The starting design is an 88-residue helical minibinder that lies against RNA 2',3'-cyclic phosphodiesterase from Nitrosomonadaceae. All structures and outcomes here are computed predictions, and nothing has been measured.

Target sequence: MAEETRQKAVRLFFAIWPDKETCMQLDRLTGRLASVCEGRKTKAENIHLTLVFVGEVNASQVEALCRAADEIEGHGVRAFDLVIERICVWKRKNIVYAEINEVPRPLMDLVEALQSSLSLVGFSLEERSYKPHITLMRNASCKTLPERAEPMVWRAREWVLVKSDQTSDGPVYTPIGRWFLKGDQRMINSLNHQR

Starting binder sequence: QRFRLSREQIARLREFAAFGSPRQRAENAATLEQLVAANERGDSEETRRLYVELAQQILGSKALGSEEYFAFFRLVKQIMRDARRNQQ

Predicted starting complex, target first:
Amino acid sequence: MAEETRQKAVRLFFAIWPDKETCMQLDRLTGRLASVCEGRKTKAENIHLTLVFVGEVNASQVEALCRAADEIEGHGVRAFDLVIERICVWKRKNIVYAEINEVPRPLMDLVEALQSSLSLVGFSLEERSYKPHITLMRNASCKTLPERAEPMVWRAREWVLVKSDQTSDGPVYTPIGRWFLKGDQRMINSLNHQR
Amino acid sequence: QRFRLSREQIARLREFAAFGSPRQRAENAATLEQLVAANERGDSEETRRLYVELAQQILGSKALGSEEYFAFFRLVKQIMRDARRNQQ
Repeated sequence: MAEETRQKAVRLFFAIWPDKETCMQLDRLTGRLASVCEGRKTKAENIHLTLVFVGEVNASQVEALCRAADEIEGHGVRAFDLVIERICVWKRKNIVYAEINEVPRPLMDLVEALQSSLSLVGFSLEERSYKPHITLMRNASCKTLPERAEPMVWRAREWVLVKSDQTSDGPVYTPIGRWFLKGDQRMINSLNHQR
Repeated sequence: QRFRLSREQIARLREFAAFGSPRQRAENAATLEQLVAANERGDSEETRRLYVELAQQILGSKALGSEEYFAFFRLVKQIMRDARRNQQ
């Protein structure tokens, strides 16, 4: 009964998860890359775009993160589309990733609001500028890498706080909070009037 | 440990401090004047404390519209980035 209190620290990050169609497209792309690269492909259920890495936190910090996220959602960040058509490698890290073409302003607004909120409550700031990317393979070694893929459009409509647990089979990601991006109200209202 | 605010950053904070009810603006102005004085003295710890207090007051008032809210966070990020550079 001695060491149970340390079990409450959790490892968290904010992210956007793809819808089913986008996830299938990215999983198929990753499968093609795995045929020409050595390495570990990202499992379909784990494919995501990280917004902010938080790290290990306790329960009161989780509450602070959720309150910050509620506030950001209340002010509204417009929904956006992510265009993916480039495949890149971080040679030092042996990571193959998909790059986001023309980073949307609402994505940067969301990331900057999250980063700023964390800094005001004492979390460490990211020292480098945010570079949105979708990890497709780790421990990767590629002799030839296609630099282009058929363009994909990932329609981002929500974002999540995710718990990360490392297992012998790799990471397991569990959503523990969810927030929504603001849709185009004029477009939505126009469609509703026609029904 | 050298937390300092530039004159431009102080001017931007003053702009954001001017949102809200008369009571909220007075509270913000009082904290801002203490912040400016601490910053001019080079009192790094007090400047950081007052800056965080002011930022929390501005956000907590809920007086910022969406555009100003996200613009404020861009300023917060710039300030913290500059503070990290000064520690090196």

The binder's fourth helix makes most of the contact. Its Y69 and F70 sit around target H75, while F73, R74, V76 and K77 follow the target helix running from R105 to L120. The binder's third helix also reaches target L120. Each mutant is compared with the parent sequence, the best design up to that point.

## Mutant 1: L59F and F73W

Binder L59, in the third helix, grazes target L120, and binder F73 rests on target A113 and S116. Enlarging both leaves the prediction about level, so the parent sequence stays.

F59 reaches target H75, and W73 spreads onto target S117 and L120. However, the salt bridge from binder K62 to target E71 is among the contacts lost, so gains and losses may cancel.

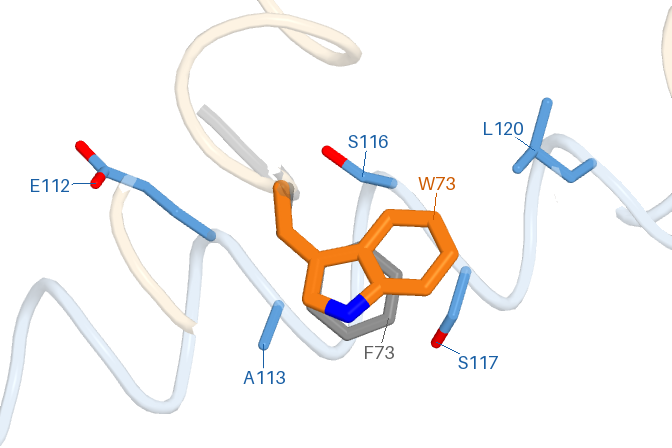
F73W near target A113, S116, S117 and L120, with the old side chain gray, the new one orange and target residues blue. The close-ups each come from a single predicted structure, whose polar contacts are dashed; some don't hold up in repeat predictions, and the text doesn't count them.

## Mutant 2: L64H

Binder L64, in the loop before the fourth helix, hydrogen-bonds through its backbone to target H75. Histidine here is predicted to impair binding and is not kept.

H64 has no stable contact with the target, and binder Y69 and F70 lose some packing. The more polar side chain may shift the loop and the neighboring helix.

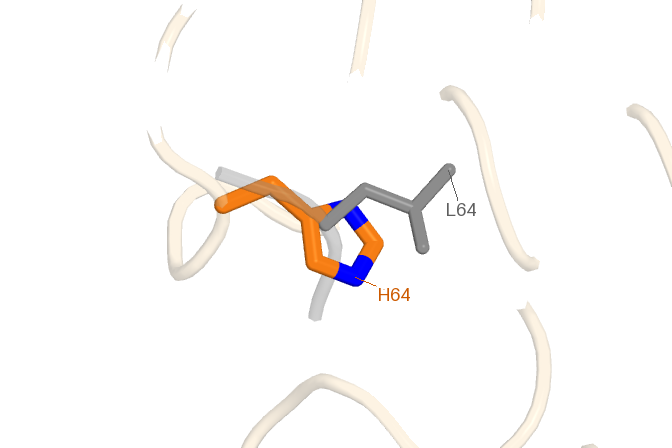
L64H, with no target residue near enough to be drawn.

## Mutant 3: Y69R and K77L

Binder Y69 lies against target I72 and H75, while binder K77 touches target E112 and hydrogen-bonds to Q115 and, through its backbone, S116. The mutant comes out far behind in the prediction and is dropped.

The model cannot place this binder reliably, so no new contacts can be read. Losing the aromatic ring is a plausible cause, but either mutation could be responsible.

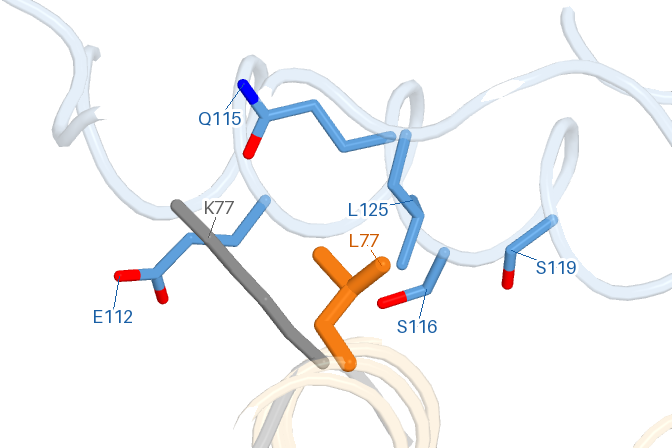
K77L laid onto the parent's pose, near target E112, Q115 and S116.

## Mutant 4: Q56F and Y69Q

Binder Q56, in the third helix, only brushes target L120, whereas Y69 covers target I72 and H75. Replacing both brings a large predicted loss, and the parent sequence stands.

Again the binder's placement is uncertain. Mutants 3 and 4 both remove Y69, which suggests that its ring anchors this end of the helix, though neither changes it alone.

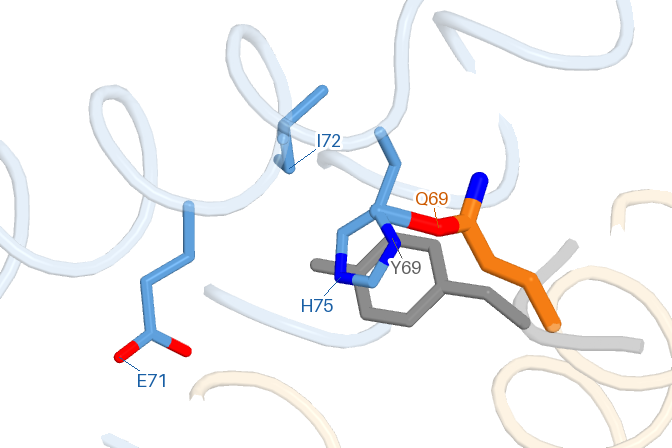
Y69Q beside target E71, I72 and H75.

## Mutant 5: S66N and R74K

Early in the fourth helix, binder S66 hydrogen-bonds to the backbone of target H75. Binder R74 forms a salt bridge with target D109 and touches E112, close to the like charge of R105. This pair of mutations underperforms in silico and is discarded.

N66 loses the hydrogen bond, and K74 loses the salt bridge while staying near target R105. Either loss could explain the result.

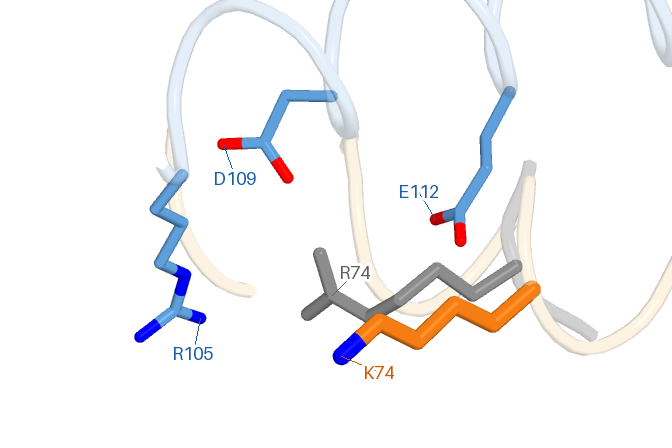
R74K near target R105, D109 and E112.

## Mutant 6: M80R and Q87N

Late in the fourth helix, binder M80 skims target S119, and binder Q87 has no lasting target contact. By the model, the mutant is more likely to bind, and it becomes the parent sequence.

R80 lies against target S119 and hydrogen-bonds to the backbone of L125, while binder N87 stays free. Binder Q56 also gains a hydrogen bond to the backbone of target L120. Arginine's reach and hydrogen-bonding tip offer a likely explanation, although its effect is not separated from that of Q87N.

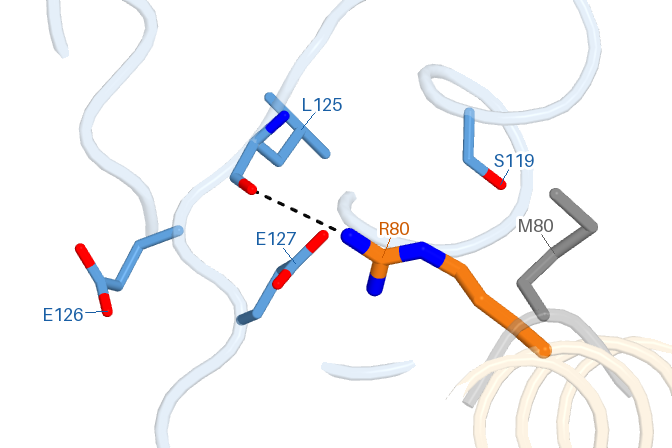
M80R with target S119, L125, E126 and E127.

## Mutant 7: F73M

Binder F73 now contacts target A113, S116 and S117, with a hydrogen bond from its backbone to S116. Methionine gives a large predicted gain and is carried forward.

M73 keeps the same partners, so the contacts alone do not explain the gain. A flexible side chain may fit these small residues better than the rigid ring of phenylalanine or tryptophan. Binder K62 and L64 lose their bonds to target E71 and H75, which suggests that those bonds are dispensable.

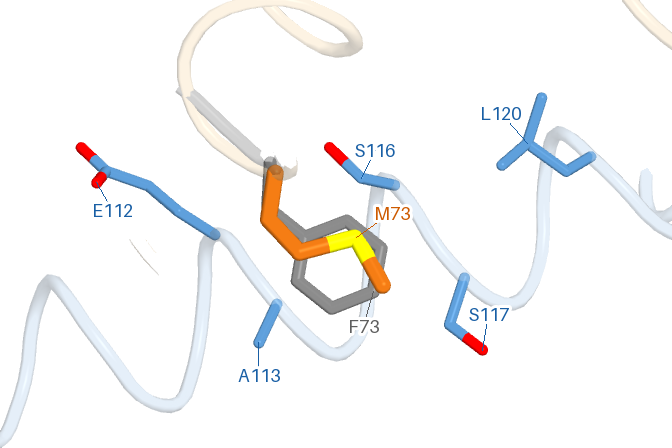
F73M against target A113, S116 and S117.

## Mutant 8: L64M and R84Q

Binder L64 is now only in light contact with target H75, and binder R84, near the end of the fourth helix, leans on target E127. The prediction hardly moves, and neither mutation is kept.

M64 and Q84 reproduce the old contacts. The contact with target E127 apparently does not need a positive charge.

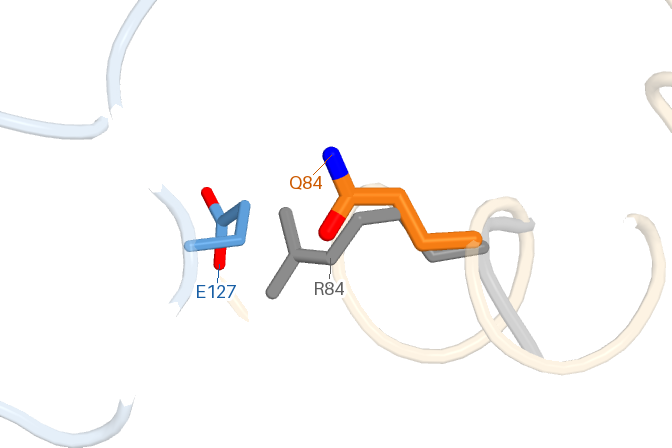
R84Q next to target E127.

## Mutant 9: L59F

Binder L59 sits just within reach of target E71 and L120. Phenylalanine, this time on its own, performs about as well in silico, leaving the parent sequence unchanged.

F59 settles against target E71, S117 and L120, but binder Y51 and A55 lose their hold on L120. The ring seems to trade one set of contacts for another.

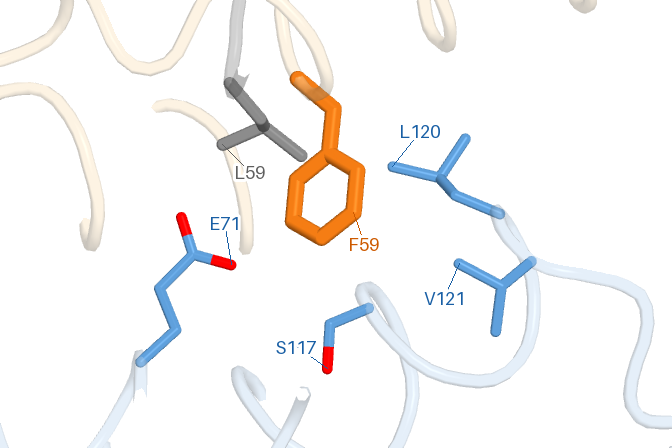
L59F among target E71, S117, L120 and V121.

## Mutant 10: K77Y and R81Q

In this parent, binder K77 lies along target E112 and forms a salt bridge with it. Binder R81, a turn further on, has no consistent target partner. The mutant comes out ahead in the prediction, and both mutations join the parent sequence.

Y77 covers target E112 and Q115 and keeps its backbone hydrogen bond to S116, while Q81 brushes the target loop from E127 to S129. A broad ring may suit this surface better than a salt bridge does, and removing a positive charge near target R128 may also help. The two effects cannot be separated here.

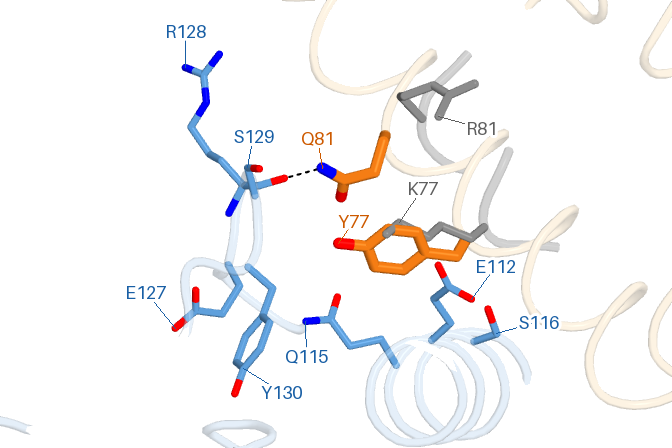
K77Y and R81Q with target E112, Q115, S116 and E127 through Y130.

## Mutant 11: R74Q

Binder R74 touches target E112 and remains near R105, but no longer pairs with D109. Glutamine brings neither a predicted gain nor a loss, and is not adopted.

Q74 keeps the contact with target E112 and removes the like-charge pairing, while binder F70 slips off target I72. Charge at position 74 appears to matter little in this parent.

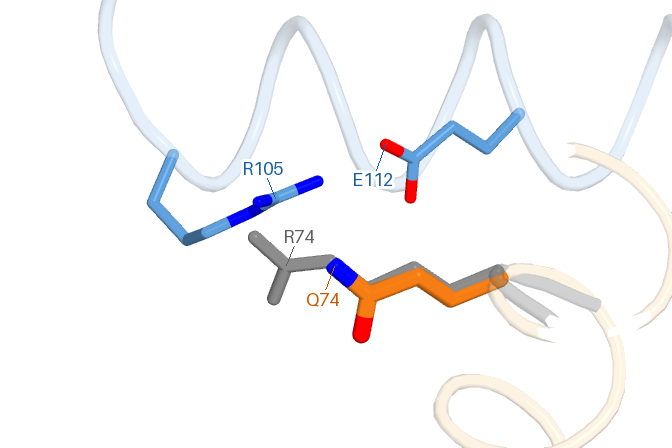
R74Q near target R105 and E112.

## Mutant 12: R74K and Q88T

Binder R74, resting on target E112, changes together with the binder's terminal Q88, which has no regular target contact. The mutant runs about level in silico, so the parent sequence is retained.

K74 still touches target E112 near R105, and T88 stays free. This tolerance of lysine hints that S66N hurt mutant 5, or that arginine mattered only while it paired with target D109.

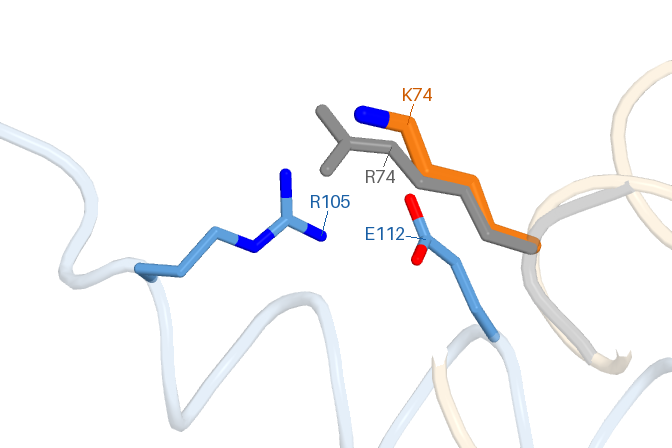
R74K beside target R105 and E112.

## Mutant 13: G65N and V76A

Binder G65, in the loop, grazes target H75, and binder V76 sits against target S116 and L120. By the model, this mutant is about as likely to bind as its parent, which stays in place.

N65 remains peripheral, and the shorter A76 only skims target S116. Binder Y51 regains contact with target L120, perhaps making up for the missing valine.

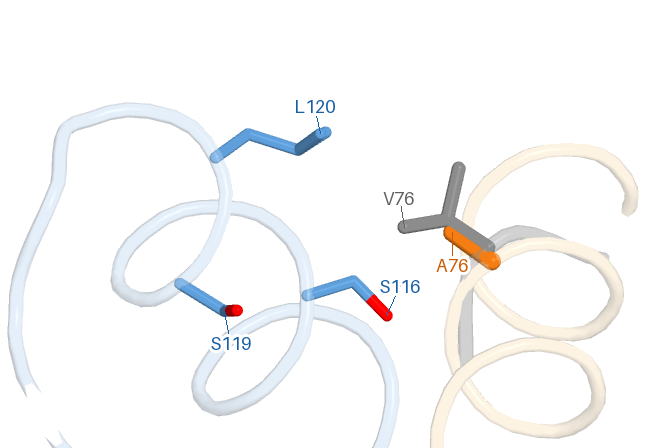
V76A facing target S116, S119 and L120.

## Mutant 14: G65A and Y77R

Binder G65 lightly touches target H75, while binder Y77 spans target E112 and Q115. Together the mutations are predicted to impair binding, and they are set aside.

A65 keeps the light contact. R77 forms a salt bridge with target E112 but gives up Q115. As in mutant 10, this suggests that ring packing is worth more here than charge pairing, though G65A may contribute by restricting the loop.

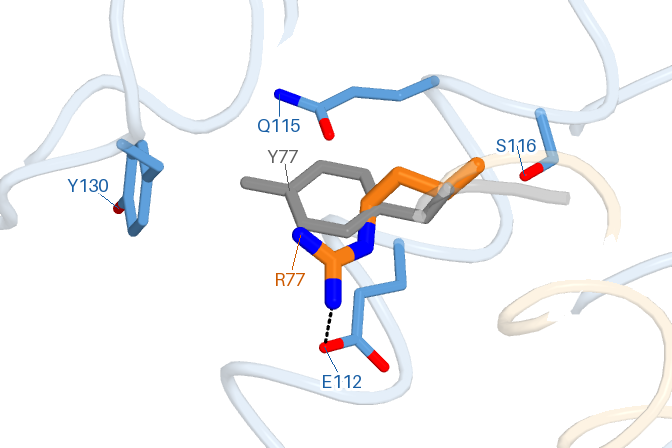
Y77R with target E112, Q115, S116 and Y130.

## Mutant 15: F70L

Binder F70 reaches across target I72, H75, G76, V77, D109 and A113. Leucine makes little difference to the prediction, and the parent sequence keeps phenylalanine.

L70 retains only target V77 and D109. The contacts do not explain why this costs so little, though a hydrophobic side chain at that spot may be enough.

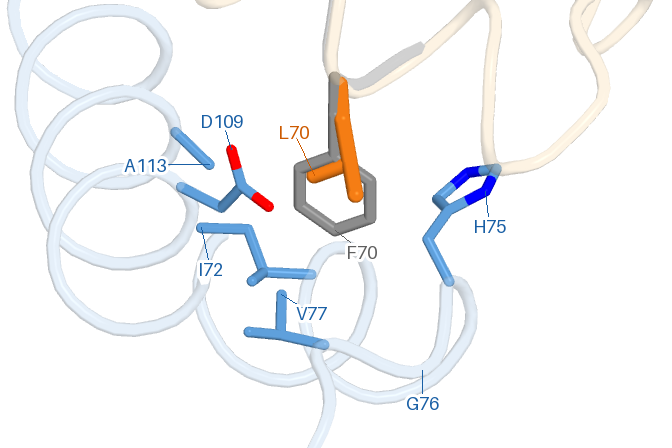
F70L among target I72, H75, G76, V77, D109 and A113.

## The resulting design and what the target favors

The best design is mutant 10, which carries F73M, K77Y, M80R, R81Q and Q87N. It far outperforms the starting design in silico, and its interface is predicted with confidence.

Final binder sequence: QRFRLSREQIARLREFAAFGSPRQRAENAATLEQLVAANERGDSEETRRLYVELAQQILGSKALGSEEYFAFMRLVYQIRQDARRNNQ

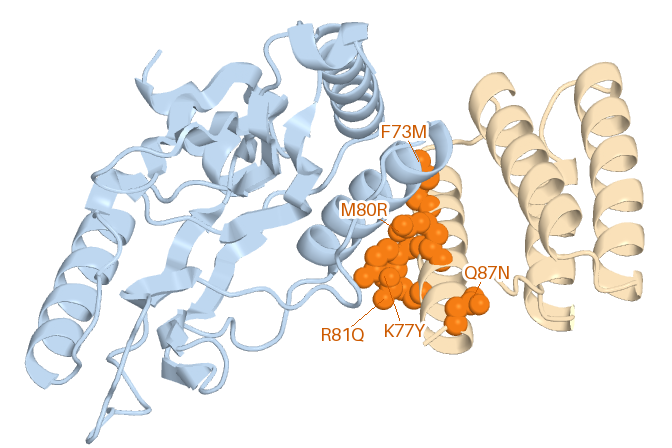
The whole final complex, with the target pale blue, the binder pale orange and side chains that differ from the start as orange spheres.

The predictions favor a binder helix that presents mostly uncharged side chains to the target's helices. The clearest preference, isolated by a single mutation, is for methionine over an aromatic ring at binder position 73, against target A113, S116 and S117. Paired mutations point to tyrosine at 69, over target I72 and H75, and tyrosine at 77, over target E112 and Q115. Binder position 70 accepts phenylalanine or leucine.

Toward the ends of the helix, the predictions more tentatively favor polar side chains: serine at 66 to hydrogen-bond with target H75, and arginine at 80 and glutamine at 81 near the target loop around E127. Binder R80, however, is not among the main contacts of the final model.

The changes to avoid, by these predictions, are histidine at binder position 64 and probably removal of the ring at 69 or 77. In the later parents, binder positions 59, 74, 76 and 84 tolerate the substitutions tried without benefit, so an extra contact or salt bridge is not in itself a reason to expect better binding.